# Mutating a minibinder against a bacterial GYD domain-containing protein

Target, a bacterial GYD domain-containing protein: MATYVILAKFTDQGIKTVKNTPKRAAQVAEMATGFGCKVTNVYWTLGEYDVVVTLDAPDDQSLCALGMAIGAQGNVHTQTLRAFTKDEIGAIVAKLP

Starting binder: SMSLSELLELFDRVFDELQEAKRRLKESGSDEDLARVRRLERRTKELGRMMRRVLEEQAARNN

Predicted complex (target, then binder):
């Protein structure tokens, strides 16, 4: 399992029905299980992005497929980050010459 | 064969049923309500796998 972060901005559709956003987040968390993914945290944020989601996925393909399904709902545009924990980044830098 | 859009619509409906079933289970604690929650959870997982399969098939055709 690897860590990912999804940065989301509401579409026009998403903001017009923004009262549904907590329910949509719960729905996405449930959907993720069918893709082999697990949503770990959801935050609604101030600034350029409207929602930040952290999740675990077994591979990039599973995460990408989930991201496409989320996008197809039409409520957000997403950008995905592959993330590394403190321990993971520590192991990576330990391999540097 | 359902399209991704049809699967998403169906998922939305089944998810609503699941949330309602969870609320009833919390109130009743009954075996019947627990069984309904379990059935709906299996259905949402099945729909997620179907959506993933459709998306993977679309990617294969584009290659």
């Amino acid at each position: 399992m690897a860590t990912y972060v999804i940065l989301a901005k509401f579409t026009d559709q998403g903001i017009k029905t923004v009262k549904n956003t907590p329910k949509r987040a719960a729905q996405v968390a449930e959907m993720a299980t069918g893709f082999g993914c697990k949503v770990t945290n959801v935050y609604w944020t101030l600034g350029e992005y409207d929602v930040v989601v952290t999740l675990d996925a077994p591979d990039d393909q599973s995460l990408c497929a989930l991201g496409m399904a989320i996008g197809a709902q039409g409520n957000v545009h997403t950008q995905t980050l592959r993330a590394f924990t403190k321990d993971e980044i520590g192991a990576i830098v330990a391999k540097l010459p | 064969s359902m399209s991704l859009s049809e699967l998403l619509e169906l998922f939305d409906r089944v998810f609503d049923e699941l949330q309602e079933a969870k609320r009833r289970l919390k109130e009743s604690g009954s075996d019947e309500d627990l069984a309904r929650v379990r059935r709906l959870e299996r259905r949402t997982k099945e729909l997620g796998r179907m959506m993933r399969r459709v998306l993977e098939e679309q990617a294969a055709r584009n290659n």

All structures and binding effects here, however believable, are computed rather than measured.

## p.Leu55Thr

What does a smaller, more polar residue do in the binder's second helix? Predicted binding is reduced. Leu55 rests against target Phe35, Ala65, Met68 and Ala69, whereas threonine reaches only Ala65 and Met68. In this background, the lost hydrophobic coverage probably matters.

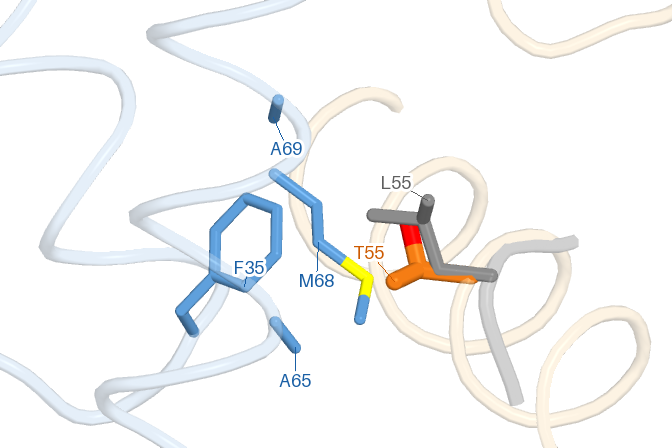
Close-up of p.Leu55Thr with target Phe35, Ala65, Met68 and Ala69 (old side chain gray, new orange, target blue). Only one of the repeated predictions is pictured each time, with dashes for its possible hydrogen bonds; the description keeps to bonds found in a majority of the models.

## p.Leu8Ile + p.Arg38Glu + p.Val54Thr + p.Glu56Ala

How does a leucine isomer in the first helix fare with three second-helix mutations? The mutant underperforms in silico. Ile8 keeps leucine's contacts with target Ala72 and Gln73, and the other positions never steadily touch the target. Binder Leu55 loses target Phe35, a possible cause that cannot be traced to one mutation.

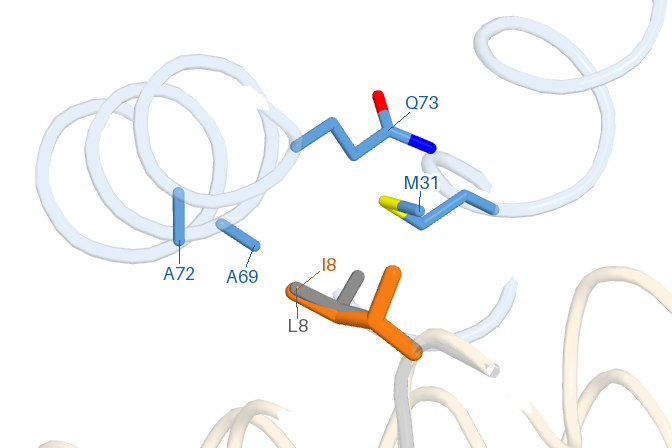
Mutation p.Leu8Ile beside target Ala72 and Gln73.

## p.Leu4Ile + p.Leu8Ser + p.Thr44Asn + p.Arg52Tyr

What if two leucines and two polar residues change together? Predicted binding is greatly reduced, and no reliable complex emerges. Previously, binder Leu8 met target Ala72 and Gln73, Thr44 hydrogen-bonded to target Glu30, and Arg52 to target Ser62 and the Phe35 backbone. Disturbing any of these could contribute.

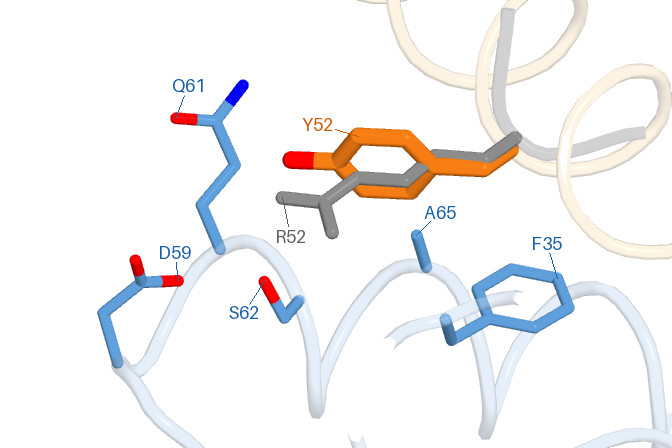
Mutation p.Arg52Tyr near target Phe35 and Ser62.

## p.Phe15Gln + p.Glu41Tyr + p.Gly48Gln + p.Arg49Phe

What follows when the first helix loses an aromatic ring and the second gains two? The set is predicted to be strongly deleterious, leaving the binder's placement uncertain. Binder Phe15 had spanned target Lys23, Ala26, Gln27 and Glu30, a surface glutamine may cover poorly, though its effect is not isolated.

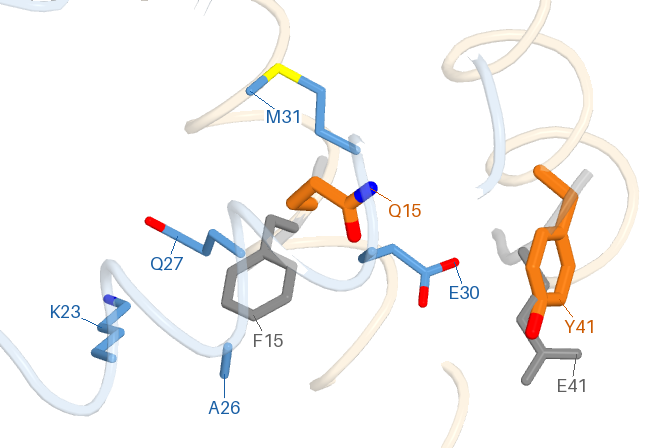
Mutations p.Phe15Gln + p.Glu41Tyr with target Lys23, Ala26, Gln27 and Glu30.

## p.Leu8Ala

How does a lone methyl group serve at binder position 8? Predicted binding is sharply reduced, with no dependable docking. Alanine is probably too short to replace leucine against target Ala72 and Gln73.

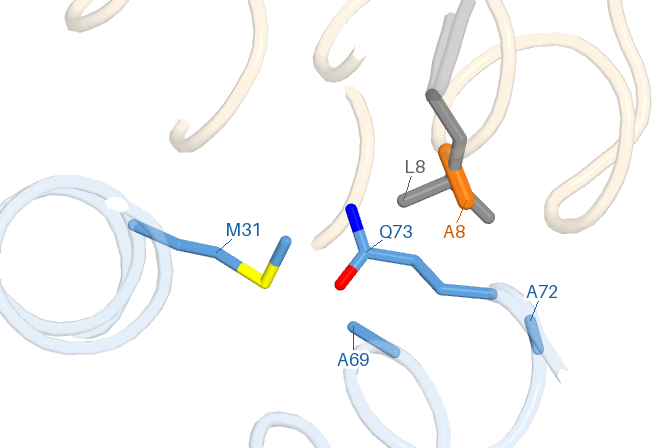
Mutation p.Leu8Ala facing target Ala72 and Gln73.

## p.Asp16Ser + p.Lys45Arg + p.Gly48Glu + p.Arg49Lys

What comes of rearranging charged residues across both helices? This mutant underperforms badly in silico and cannot be placed reliably. Serine cannot retain binder Asp16's salt bridge to target Lys23, and glutamate may crowd the spot where binder Gly48 grazed target Gly34 and Phe35.

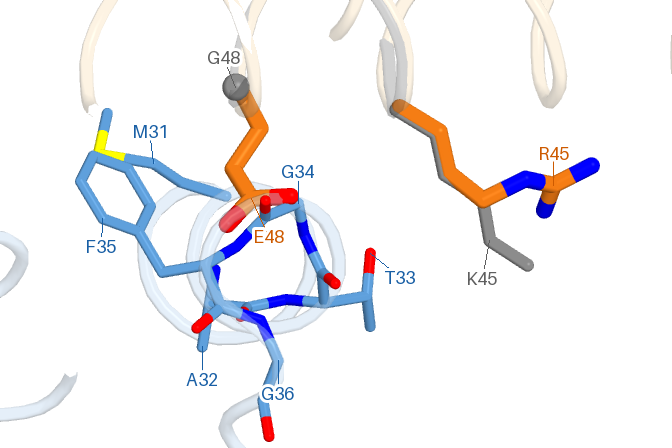
Mutations p.Gly48Glu + p.Lys45Arg, overlaid on the earlier pose, near target Thr33, Gly34 and Phe35.

## p.Phe11Met

Does it matter whether this first-helix residue is aromatic? Methionine is predicted to be highly deleterious. Phe11 lies against target Gln27, Glu30 and Met31, while the mutant has no clear binding mode. A broad, rigid ring may fit here in a way that a flexible chain cannot.

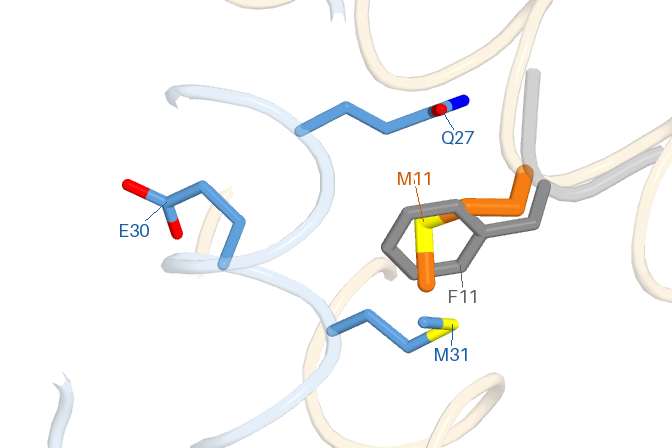
Mutation p.Phe11Met with target Gln27, Glu30 and Met31.

## p.Leu8Phe

How does an aromatic ring serve at binder position 8? Predicted binding is improved, and this mutant replaces the starting sequence as the working design. Phe8 retains target Ala72 and Gln73 and adds Met31 and Ala69, apparently filling a hydrophobic patch more completely than leucine. Meanwhile, contact with target Ala65 passes from binder Leu55 to Arg52.

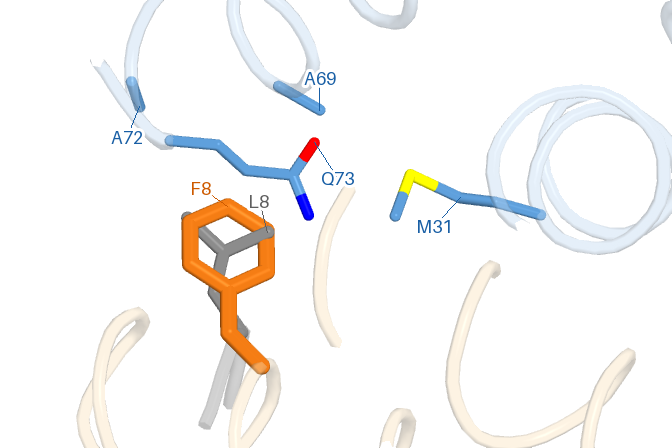
Mutation p.Leu8Phe among target Met31, Ala69, Ala72 and Gln73.

## p.Leu18Pro

What does proline do within the first helix? Predicted binding is greatly reduced. Leu18 had leaned on target Glu30, and the mutant finds no convincing placement. Proline lacks the backbone amide hydrogen that helices use, so it probably distorts the helix too.

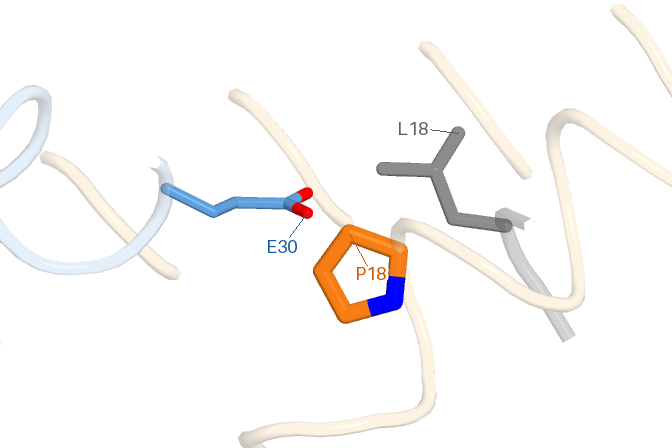
Mutation p.Leu18Pro beside target Glu30.

## p.Arg52Gln

How does a neutral amide compare with arginine in the second helix? It underperforms by a wide margin in silico. Gln52 still touches target Phe35, but loses the hydrogen bonds to that residue's backbone and to Ser62, along with packing against Ser62 and Ala65. The site seems to favor a longer, positively charged donor.

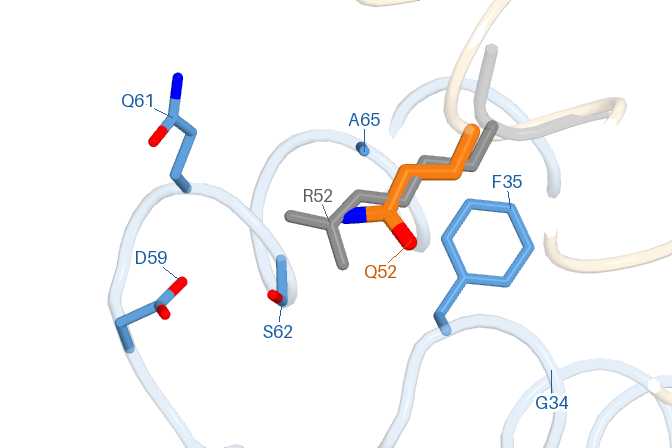
Mutation p.Arg52Gln with target Phe35, Ser62 and Ala65.

## p.Phe15Arg

What happens when binder position 15 takes a positive charge? The mutation is predicted to be severely deleterious, and the docking becomes uncertain. Arginine could in principle pair with target Glu30, but it gives up the ring's broad packing and may repel target Lys23.

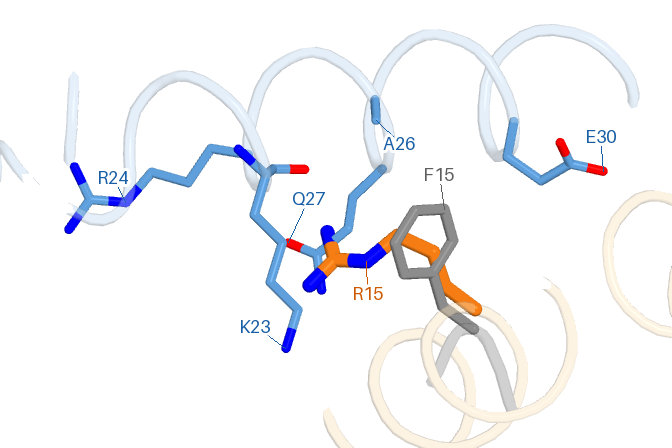
Mutation p.Phe15Arg, overlaid on the earlier pose, near target Lys23, Gln27 and Glu30.

## p.Phe8Trp + p.Asp16Ala + p.Lys22Leu + p.Leu55Ile

How do a larger ring, two fewer charges and a leucine isomer combine? Predicted binding is much reduced, without a trustworthy complex. Tryptophan may overfill the patch around target Met31 and Ala69, and binder Ala16 cannot form the salt bridge to target Lys23. Neither explanation is tested alone.

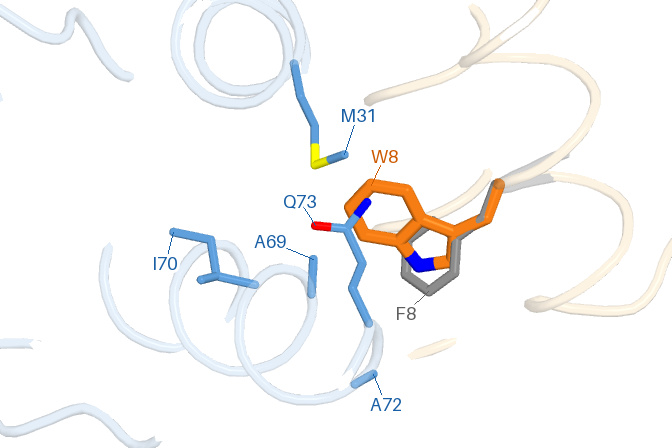
Mutation p.Phe8Trp, overlaid on the earlier pose, with target Met31, Ala69 and Ala72.

## p.Asp12Asn + p.Met51Ile + p.Arg52Lys + p.Glu56Leu

What about three conservative mutations and a glutamate turned hydrophobic? Together they are predicted to be beneficial, and all four enter the working design. Binder Leu56 gains contact with target Ala65, while Lys52 preserves arginine's hydrogen bonds. Binder Asn12 loses the hydrogen bond to target Gln27, and Ile51 keeps target Phe35 but not Met31. The new nonpolar contact may outweigh the losses, although credit belongs to the set.

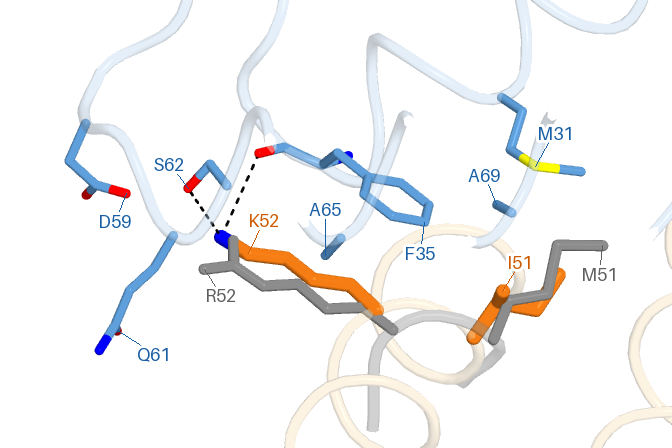
Mutations p.Arg52Lys + p.Met51Ile with target Met31, Phe35 and Ser62.

## p.Phe15Ala + p.Lys22Glu + p.Lys52Arg + p.Leu55Ile

What results from trimming a ring, reversing a charge and making two conservative swaps? The mutant underperforms in silico. Binder Ala15 reaches only target Gln27, Arg52 hydrogen-bonds to target Ser62 but not the Phe35 backbone, and Ile55 trades target Phe35 for Ala65. New hydrogen bonds, from binder Asn12 to target Gln73 and binder Asp16 to target Gln27, apparently fail to compensate.

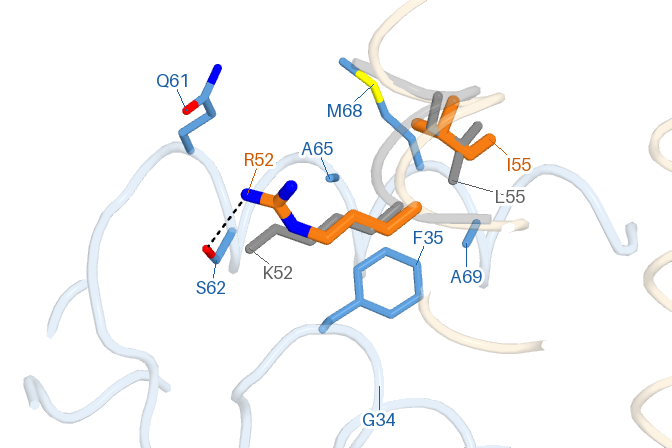
Mutations p.Lys52Arg + p.Leu55Ile near target Phe35, Ser62 and Ala65.

## p.Phe8Trp + p.Leu18Phe + p.Arg49Tyr + p.Leu56Lys

How does extra aromatic bulk fare alongside a new lysine? Predicted binding is steeply reduced, and the binding mode is unresolved. Tryptophan may again be too large, and lysine puts a charge where binder Leu56 met target Ala65, but individual effects cannot be separated.

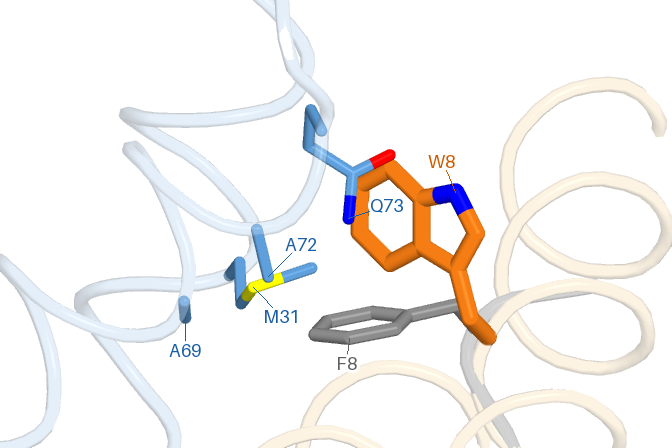
Mutation p.Phe8Trp, overlaid on the earlier pose, beside target Met31, Ala72 and Gln73.

## p.Asn12Asp + p.Glu41Arg + p.Thr44Ala + p.Leu55Thr

What if aspartate returns to the first helix while three second-helix residues change? This mutant outperforms the working design in silico and takes its place. Binder Thr55 exchanges target Phe35 for Ala65 while keeping Met68 and Ala69, and binder Ile51 picks up target Met31. Binder Asp12 only brushes the target, and Arg41 makes no lasting contact.

Hydrogen bonds disappear between binder position 44 and target Glu30, and between binder Lys52 and the target Phe35 backbone, so the contacts do not readily explain the gain. Since p.Leu55Thr alone underperforms in the starting design, either its effect depends on context or the other mutations offset it.

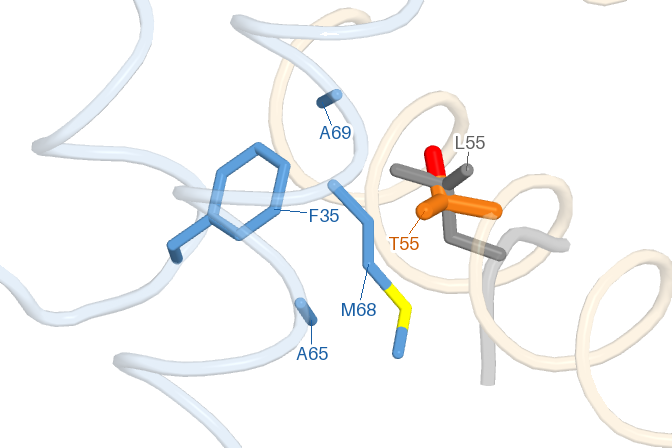
Mutation p.Leu55Thr with target Phe35, Ala65, Met68 and Ala69.

## p.Phe11Ser + p.Ala44Tyr + p.Lys45Leu + p.Ala59Phe

What does shifting hydrophobic bulk from the first helix to the second do? It is predicted to be strongly deleterious, and no credible complex results. Serine removes the ring lying on target Glu30 and Met31, a plausible cause given p.Phe11Met. The rings replacing binder alanines might also crowd target Glu30 and Met68.

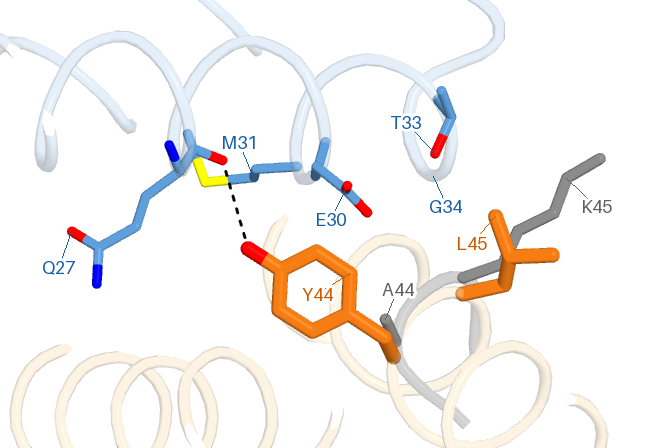
Mutations p.Ala44Tyr + p.Lys45Leu near target Glu30, Thr33 and Gly34.

## p.Ile51Ala

Does size matter at binder position 51? With alanine, predicted binding is greatly reduced. Ala51 still touches target Phe35 but no longer reaches Met31, probably leaving a hydrophobic gap. Renewed contacts from binder Phe11 and Asp12 to target Gln27 do not rescue it.

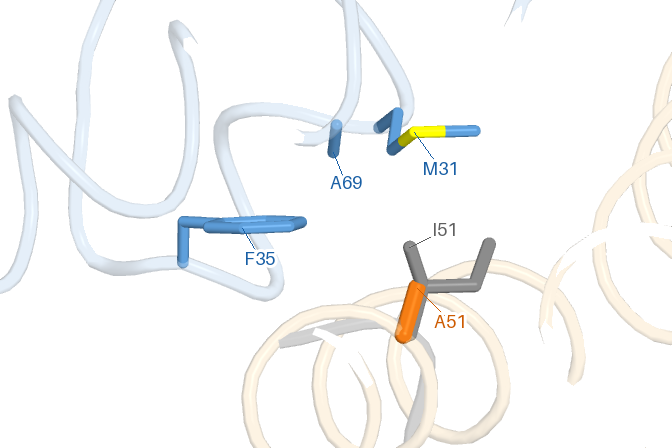
Mutation p.Ile51Ala beside target Met31, Phe35 and Ala69.

## What this target wants from a binder

The best design carries p.Leu8Phe + p.Glu41Arg + p.Thr44Ala + p.Met51Ile + p.Arg52Lys + p.Leu55Thr + p.Glu56Leu. Its interface is modelled with confidence, and its predicted binding is greatly improved over the start.

Final binder: SMSLSELFELFDRVFDELQEAKRRLKESGSDEDLARVRRLRRRAKELGRMIKRVTLEQAARNN

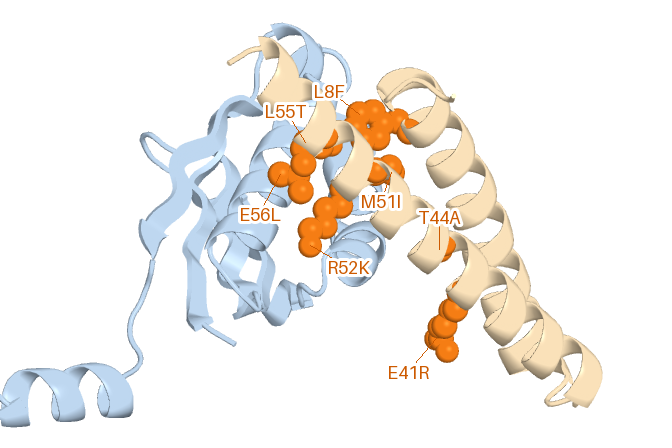
The final complex, with the target pale blue, the binder pale orange and side chains that differ from the start as orange spheres.

On the binder's first helix, the predictions favor phenylalanine at positions 8, 11 and 15, covering target Met31, Ala69 and Ala72 and the stretch from Lys23 to Glu30. Beside them, binder Asp16 pairs with target Lys23, though it is never mutated alone, and binder Leu18 rests on target Glu30.

On the second helix, they favor a substantial hydrophobic residue at position 51, against target Met31 and Phe35, and a long, positively charged donor at 52, toward target Ser62. Binder Thr55 and Leu56 cover the area around target Ala65, but their support comes only from combinations.

The predictions argue against alanine at binder positions 8 or 51, losing the rings at 11 or 15, glutamine at 52 and proline at 18. Tryptophan at 8 and larger residues in place of Gly48 also look unfavorable, although both appear only alongside other mutations.